Researcher: The target is a putative globin from Halieaceae: MQQSFDEIFSASYERVLGAGAYNEPLIAGFYDRFLASSTEIADRFRNTDMSRQMTMLHDSLQTLVDFNRQRRLSPQMSRLATVHARKGHDIRPELYGLWLDALLATVAETDPDWSDDVELAWRLTLAPGIAYLQYGYEAN

The starting antibody Fv, with heavy and light chains each numbered sequentially, is: VH: QVQLVQSGAEVKKPGASVKVSCKAFGYILTHFAMHWVRQAPGQGLEWVGWINPGDGITNYAQKFQGRVTMTRDTSISTAYMELSRLRSDDTAVYYCARYEYYTQEFKIWGQGTMVTVSS VL: DIQMTQSPSSVSASVGDRVTIACRASESIDNYLNWYQQRPGKAPQLLIYAASTLQSGVPSRFSGSGSGTDFTLTINSLQPEDFATYYCQQGDDLSATFGGGTKLEIK

Modelled complex:
Amino acid sequence: MQQSFDEIFSASYERVLGAGAYNEPLIAGFYDRFLASSTEIADRFRNTDMSRQMTMLHDSLQTLVDFNRQRRLSPQMSRLATVHARKGHDIRPELYGLWLDALLATVAETDPDWSDDVELAWRLTLAPGIAYLQYGYEAN
Amino acid sequence: QVQLVQSGAEVKKPGASVKVSCKAFGYILTHFAMHWVRQAPGQGLEWVGWINPGDGITNYAQKFQGRVTMTRDTSISTAYMELSRLRSDDTAVYYCARYEYYTQEFKIWGQGTMVTVSS
Amino acid sequence: DIQMTQSPSSVSASVGDRVTIACRASESIDNYLNWYQQRPGKAPQLLIYAASTLQSGVPSRFSGSGSGTDFTLTINSLQPEDFATYYCQQGDDLSATFGGGTKLEIK
Repeated sequence: MQQSFDEIFSASYERVLGAGAYNEPLIAGFYDRFLASSTEIADRFRNTDMSRQMTMLHDSLQTLVDFNRQRRLSPQMSRLATVHARKGHDIRPELYGLWLDALLATVAETDPDWSDDVELAWRLTLAPGIAYLQYGYEAN
Repeated sequence: QVQLVQSGAEVKKPGASVKVSCKAFGYILTHFAMHWVRQAPGQGLEWVGWINPGDGITNYAQKFQGRVTMTRDTSISTAYMELSRLRSDDTAVYYCARYEYYTQEFKIWGQGTMVTVSS
Repeated sequence: DIQMTQSPSSVSASVGDRVTIACRASESIDNYLNWYQQRPGKAPQLLIYAASTLQSGVPSRFSGSGSGTDFTLTINSLQPEDFATYYCQQGDDLSATFGGGTKLEIK
């Protein structure tokens, strides 16, 4: 291994999202896959506008990446956990798997250097934040 | 090249059933919802229903409740629509169309399957 | 279900003319309104989505406007290939319903 998983993730993130916040093909591909993965998800999210979807995905990704790097609670992470908990939008723990699978399928289609190492890097980078959100479902 | 390829034309008698297939190429079937739309000769487009291929949940127009069944076989990337107890006013071209959740529209359509119901 | 009413049902026009087609929803659908063009024997093709956004590859002579319940498709300077049937379709819920269609015929 010539690079850390953080370096592999950062390179992939730059290839896929690095031209700034706007990457409509990625956002469209993610949204379509995520909503198609479950009728419940489609019912919750189908009328969310494009600019809000771009903002939500980018902000959520940044928050999860920062959590992985710092391993400490931030105001942004706290708000994300509260919004997703049972008393918030009631995002049940099993839905995060569908979210992640839709995201990674889209990254795989978009990233010209996609590989097993890149997939693992994405999964490792996002896992701590997802685990925290899943843990907080009942506790918040 | 994303496309939907449907089964061939069918001629049926009243009271029979028909099952139309729609095979997806160039994308993974479970990544998009599939809708069915029909068009009687000289008439407009009429929505029949949808299936979410990911979980198999369906929703049908009230006109077709009890007569239509939509299914899929993800292993062969194929969606199906079956219409039973056919009558002459079911004569139409039946289209499958891939739903784009992000833009909320139908960009990719099958070529259509003519179903003729005559005695 | 949301009902879509489209008018007129047919229009006769000449090459170069400007044509306007109306679509009305039975309840507010915000801007979730799509327009399709269908040539005889072919599947519909998307022209406009989100009321006013042209699909890639669609000529700029096509435009859409409206929100809420009242929507308009306008074709400026008709070309021979524009003689077809046009449909509106609501995208507000998954029960996608279509207007009755407008057949655009050469005069």

Modeller: All structures and outcomes here are computed predictions, with nothing measured in a lab.

Researcher: Does predicted binding survive light p.Gly91Leu intact?

Modeller: No, it weakens, so the starting design remains the current lead. Light Gly91, in CDR-L3, only grazes target Asn47. With leucine there, the antibody has no reliable placement on the target, so there are no new contacts to interpret. Glycine needs little room and allows unusual backbone angles, and a bulky replacement may crowd or reshape the loop.

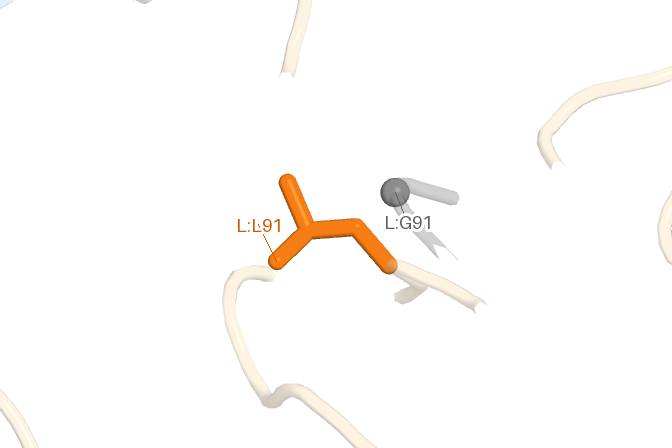
Light p.Gly91Leu is shown with the old residue in gray and the new in orange, while target residues, blue in close-ups, are too distant to appear. In every panel, a dashed line is a polar contact in that particular model; the discussion ignores those that don't recur across predictions.

Researcher: What verdict would you give heavy p.Phe32Tyr/p.Glu100Tyr for binding the target?

Modeller: Favourable; predicted binding goes up, and this mutant becomes the current lead. Heavy Glu100, in CDR-H3, holds a negative charge near target Asp32, whereas the neutral tyrosine just brushes that residue. Heavy position 32, in CDR-H1, rests against the same aspartate with either ring. Elsewhere, heavy Asn52 gains a hydrogen bond to the backbone of target Leu35 and contact with target Ala36, while light Tyr32 stops leaning on target Asn47. Relief of charge repulsion is a plausible explanation, but neither substitution can be credited separately.

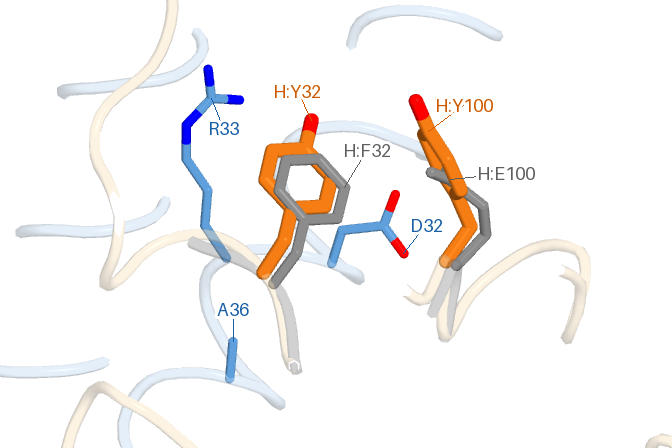
Heavy p.Phe32Tyr/p.Glu100Tyr is shown with target Asp32, Arg33 and Ala36.

Researcher: Is the heavy p.Asp55Ala/p.Tyr102Val mutant a stronger or weaker binder than the current lead?

Modeller: Far weaker in the prediction, and it is set aside. In the lead, heavy Asp55 in CDR-H2 lies against target Ser38 and Thr39, hydrogen bonding to the threonine's backbone and side chain. Heavy Tyr102 in CDR-H3 nestles among target Glu24, Ala28, Tyr31, Met50 and Met54, and hydrogen bonds to Glu24 and, through its own backbone, to target Asp32. The mutant has no dependable pose. Alanine lacks the carboxylate and valine lacks the ring's reach, so either loss could be responsible.

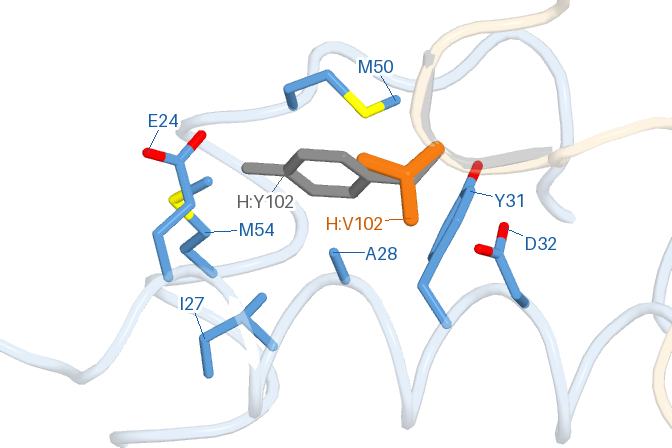
Heavy p.Tyr102Val is laid onto the earlier design's pose, beside target Glu24, Ala28, Tyr31, Asp32, Met50 and Met54.

Researcher: Does binding come through heavy p.Asp55Lys/p.Tyr101Arg intact?

Modeller: No, it is predicted to weaken sharply, so the lead stands. Heavy Tyr101 in CDR-H3 normally covers target Tyr31, Leu35, Ala36 and Ala42, with its backbone bonded to target Asp32. The mutant docks differently. Heavy Arg101 meets target Tyr13, Leu17 and Gly18, with hydrogen bonds to Glu14 and the Leu17 backbone, while heavy Lys55 leaves target Thr39 and merely skims Asn23 and Pro25. Positive side chains probably suit the original site poorly, since one would face a largely nonpolar patch and the other replaces a hydrogen bond acceptor.

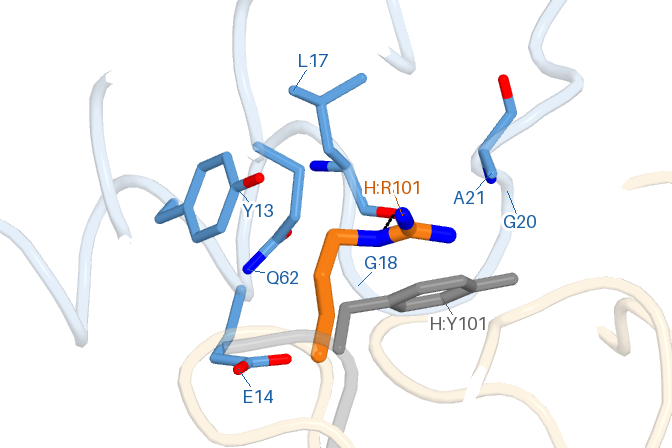
Heavy p.Tyr101Arg is shown with the old binder laid onto the new pose, near target Tyr13, Glu14, Leu17 and Gly18.

Researcher: What is your verdict on heavy p.Gln104Arg?

Modeller: Favourable; computed binding rises, and the arginine joins the current lead. Heavy Gln104, in CDR-H3, makes only glancing contact with target loop residues Arg46 and Asn47. Arginine hydrogen bonds to the Arg46 backbone and to Asn47. It also brings its positive charge near that of target Arg46, but its longer reach and hydrogen bond donors appear to outweigh the repulsion.

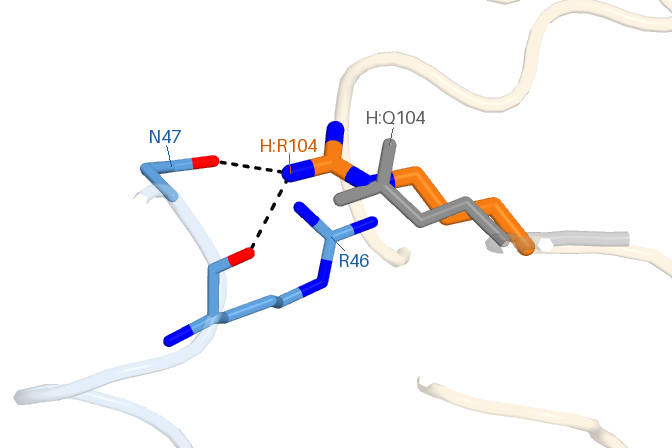
Heavy p.Gln104Arg is shown with target Arg46 and Asn47.

Researcher: Does heavy p.Gly54Ala/p.Glu105Thr make a stronger or weaker binder than the current lead?

Modeller: Stronger, as modelled, and both substitutions are carried forward. Heavy Gly54 in CDR-H2 shares a backbone-to-backbone hydrogen bond with target Ala36, whereas alanine sits against target Ser37. Heavy Asn52 shifts its hydrogen bond from the backbone of target Leu35 to that of Ala36, giving up its packing there, and heavy Asp55 loses its packing against target Ser38. Heavy position 105, in CDR-H3, has no persistent target contact before or after. The added methyl may improve the fit, though removing the glutamate could also help indirectly.

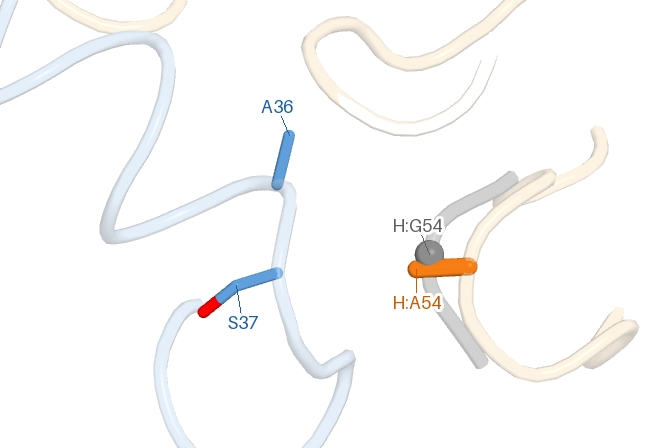
Heavy p.Gly54Ala is shown with target Ala36 and Ser37.

Researcher: Does binding survive heavy p.Asp55Gln/p.Tyr100Lys intact?

Modeller: No, predicted binding falls steeply, and neither is kept. In the lead, heavy Asp55 hydrogen bonds to target Thr39, and heavy Tyr100 now rests against target Asp32. The mutant cannot be placed with confidence. Lysine might seem a natural partner for that target aspartate, but any benefit is invisible in this pair. Glutamine, longer than aspartate and uncharged, may miss the geometry that Thr39 needs.

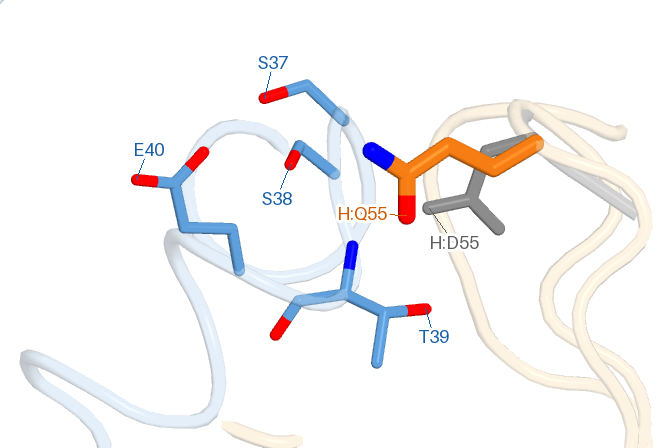
Heavy p.Asp55Gln is laid onto the earlier design's pose, beside target Ser37, Ser38, Thr39 and Glu40.

Researcher: How would you judge heavy p.Ile57Lys for binding the target?

Modeller: Neutral; predicted binding is about flat, and the lead keeps isoleucine. Both side chains at this CDR-H2 position lie against target Thr39. The hydrocarbon stretch of lysine can probably supply the same modest contact, and its charge picks up no partner on the target.

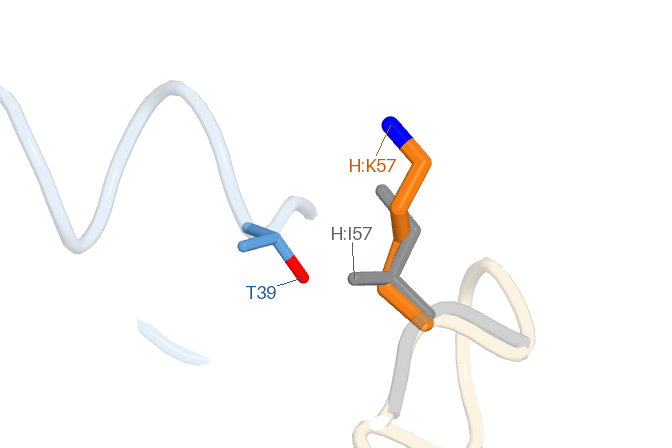
Heavy p.Ile57Lys is shown with target Thr39.

Researcher: Is heavy p.His31Glu/p.Asp55Thr stronger or weaker than the current lead?

Modeller: Much weaker, by prediction, so it is dropped. Heavy His31 in CDR-H1 both touches and hydrogen bonds to target Arg33, while heavy Asp55 holds target Thr39. No trustworthy arrangement emerges for the mutant. Glutamate could in principle pair with the arginine, but it gives up the histidine ring, and threonine may be unable to reproduce the aspartate's bonds. Their effects cannot be separated.

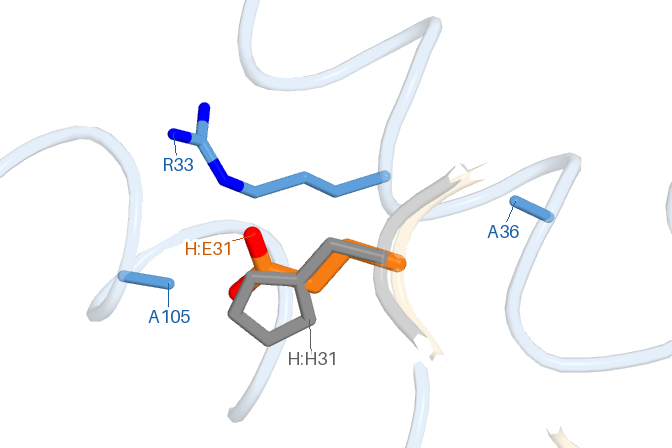
Heavy p.His31Glu is laid onto the earlier design's pose, beside target Arg33, Ala36 and Ala105.

Researcher: Does binding hold up under heavy p.Tyr32Glu/p.Tyr102Lys?

Modeller: No, it is expected to weaken greatly, and the lead is unchanged. Heavy Tyr32 leans on target Asp32, and heavy Tyr102 spans target Glu24, Ala28, Tyr31 and Met50. The mutant's pose is too uncertain to read. My inference is that glutamate puts negative charge back near Asp32, while lysine, despite the nearby Glu24, is a poor replacement for a broad ring on a mostly nonpolar surface.

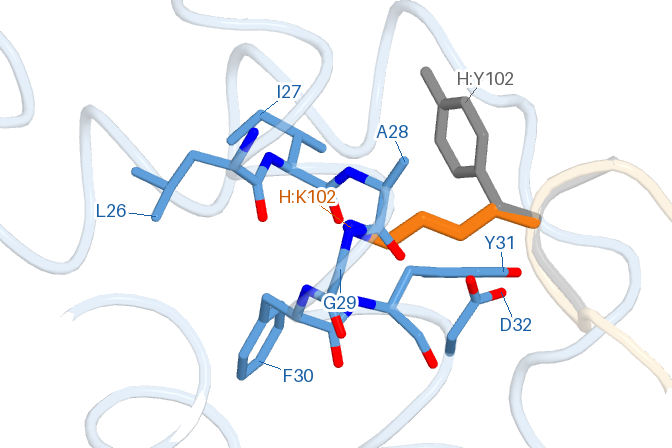
Heavy p.Tyr102Lys is laid onto the earlier design's pose, beside target Ile27, Ala28, Tyr31 and Asp32.

Researcher: What verdict does heavy p.Tyr101Arg/p.Arg104Lys get?

Modeller: Strongly unfavourable; modelled binding goes far down, and the lead stays. Heavy Tyr101 covers the patch around target Leu35, and heavy Arg104 bonds to target Asn47 and the Arg46 backbone. With both replaced, no convincing complex is predicted. Arginine at 101 would again bring charge to a nonpolar patch. Lysine at 104 keeps the charge but lacks arginine's flat spread of donors, so it may contribute too.

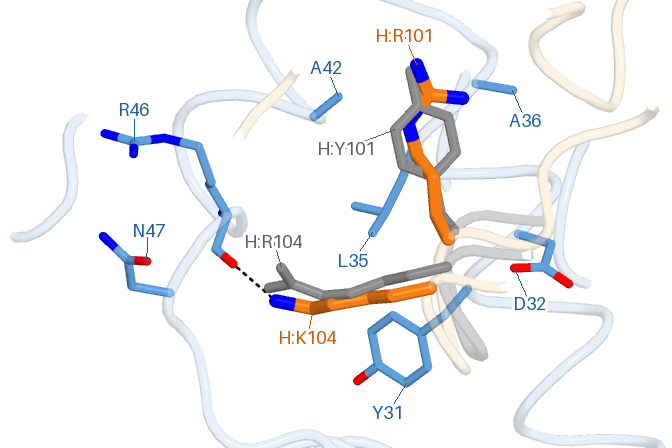
Heavy p.Tyr101Arg/p.Arg104Lys is shown with target Tyr31, Asp32, Leu35, Ala36, Ala42, Arg46 and Asn47.

Researcher: Would heavy p.His31Tyr/p.Asp55Ser bind more strongly or more weakly than the current lead?

Modeller: Far more weakly, the prediction says, and it is not carried forward. These substitutions replace the partners of target Arg33 and Thr39, and leave the docking unresolved. Tyrosine keeps a ring but differs from histidine in size and bonding geometry, while serine is shorter than aspartate and neutral. Every mutant lacking heavy Asp55 fares badly, which suggests that it matters, although each also carries another substitution.

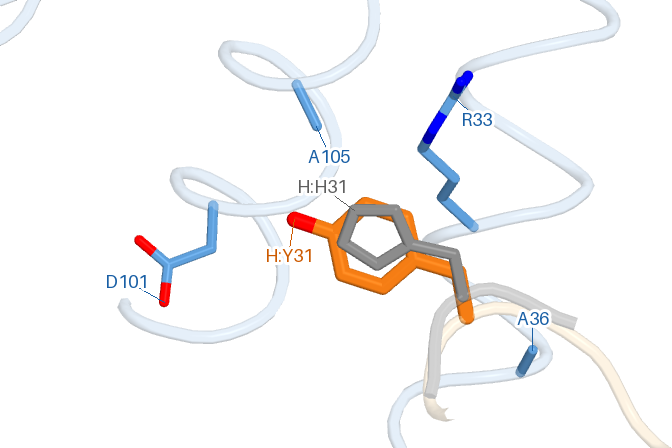
Heavy p.His31Tyr is laid onto the earlier design's pose, beside target Arg33, Ala36, Asp101 and Ala105.

Researcher: Is binding still intact after heavy p.Tyr32Trp/p.Tyr101Met?

Modeller: No, it weakens in the prediction, so both tyrosines stay. Heavy Trp32 keeps the contact with target Asp32 and adds Arg33. Heavy Met101 retains the backbone bond to target Asp32 and still covers Leu35, Ala36 and Ala42, but no longer Tyr31. Next door, heavy Tyr102 gains target Ile27 while losing both its hydrogen bond and its packing with Glu24. Methionine seems to preserve much of the nonpolar fit without fully replacing the ring, though the bulkier tryptophan could also carry a cost.

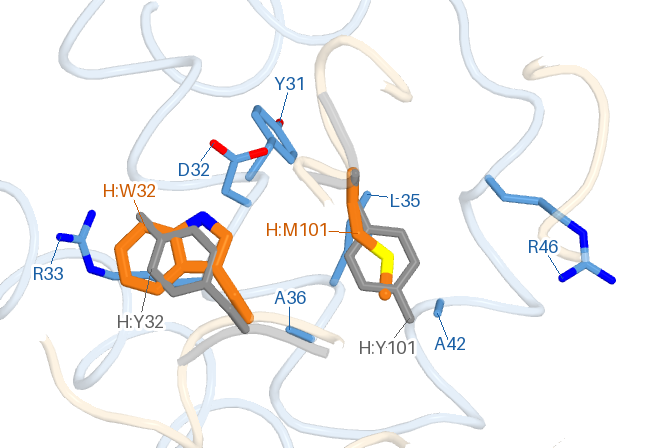
Heavy p.Tyr32Trp/p.Tyr101Met is shown with target Tyr31, Asp32, Arg33, Leu35, Ala36 and Ala42.

Researcher: What verdict would you give heavy p.Ala33Ser?

Modeller: Neutral; computed binding is essentially level, and alanine is retained. Either residue at this CDR-H1 position scarcely reaches target Ala36, so the added hydroxyl appears to have little to gain or disturb.

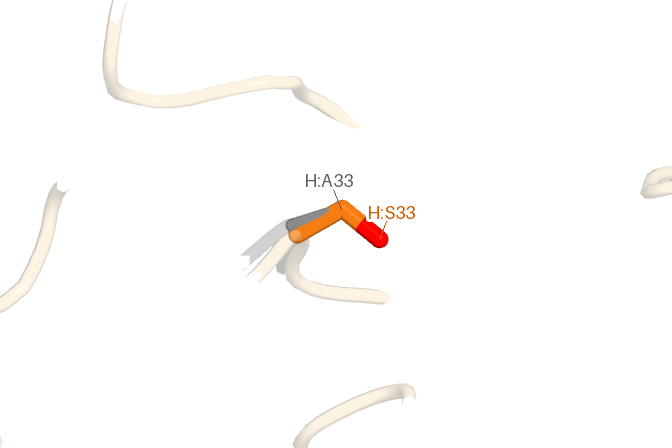
Heavy p.Ala33Ser is shown with no target residue near enough to draw.

Researcher: Is the heavy p.Ile57Leu mutant a stronger or weaker binder than the current lead?

Modeller: Neither; it is predicted to be about on par, and the lead stands. Leucine rests against target Thr39, as isoleucine and lysine do, which suggests a tolerant position. Elsewhere, the charge of heavy Arg104 is no longer close to target Arg46, and light Asp92 loses its backbone hydrogen bond to that residue, with no clear net effect.

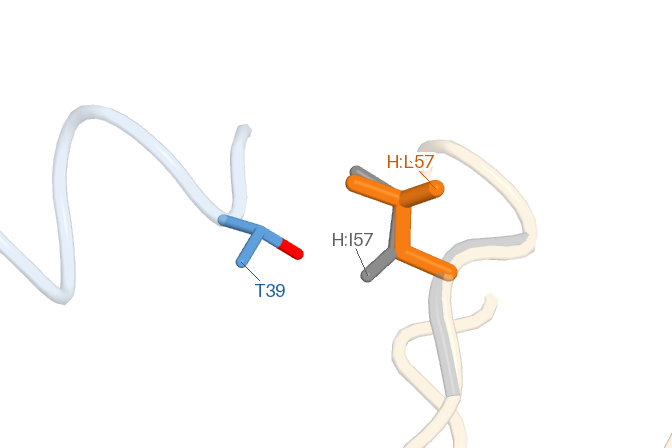
Heavy p.Ile57Leu is shown with target Thr39.

Researcher: Which design is best overall?

Modeller: The one carrying heavy p.Phe32Tyr/p.Gly54Ala/p.Glu100Tyr/p.Gln104Arg/p.Glu105Thr, with the light chain unchanged. It is predicted to bind far better than the start, with a confidently modelled interface. Its sequence is: VH: QVQLVQSGAEVKKPGASVKVSCKAFGYILTHYAMHWVRQAPGQGLEWVGWINPADGITNYAQKFQGRVTMTRDTSISTAYMELSRLRSDDTAVYYCARYYYYTRTFKIWGQGTMVTVSS VL: DIQMTQSPSSVSASVGDRVTIACRASESIDNYLNWYQQRPGKAPQLLIYAASTLQSGVPSRFSGSGSGTDFTLTINSLQPEDFATYYCQQGDDLSATFGGGTKLEIK

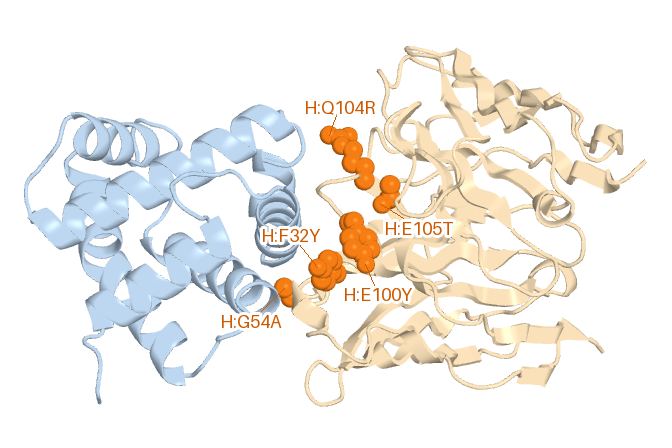
The whole final complex is shown with the target in pale blue, the binder in pale orange and side chains that differ from the start as orange spheres.

Researcher: What does this target want from a binder?

Modeller: The predictions favour an interface carried by the heavy chain. Heavy Tyr101 and Tyr102 spread aromatic rings over the target's helical surface around Ala28, Tyr31 and Leu35, while their backbones bond to target Asp32. That aspartate is best flanked by neutral rings at heavy 32 and 100. Target Thr39 suits the short hydrogen bonding side chains of heavy Asn52 and Asp55, with a small alanine at heavy 54 against target Ser37. Heavy His31 serves target Arg33, and a long donor, arginine at heavy 104, reaches target Arg46 and Asn47. Of the gains, only that arginine's is isolated by a single substitution.

Heavy 57 accepts isoleucine, leucine or lysine, and heavy 33 alanine or serine. The predictions argue against leucine's bulk at light 91 and, on the evidence of paired substitutions, against acidic side chains near target Asp32, replacing heavy His31 or Asp55, and trading the rings at heavy 101 and 102 for smaller or positively charged side chains.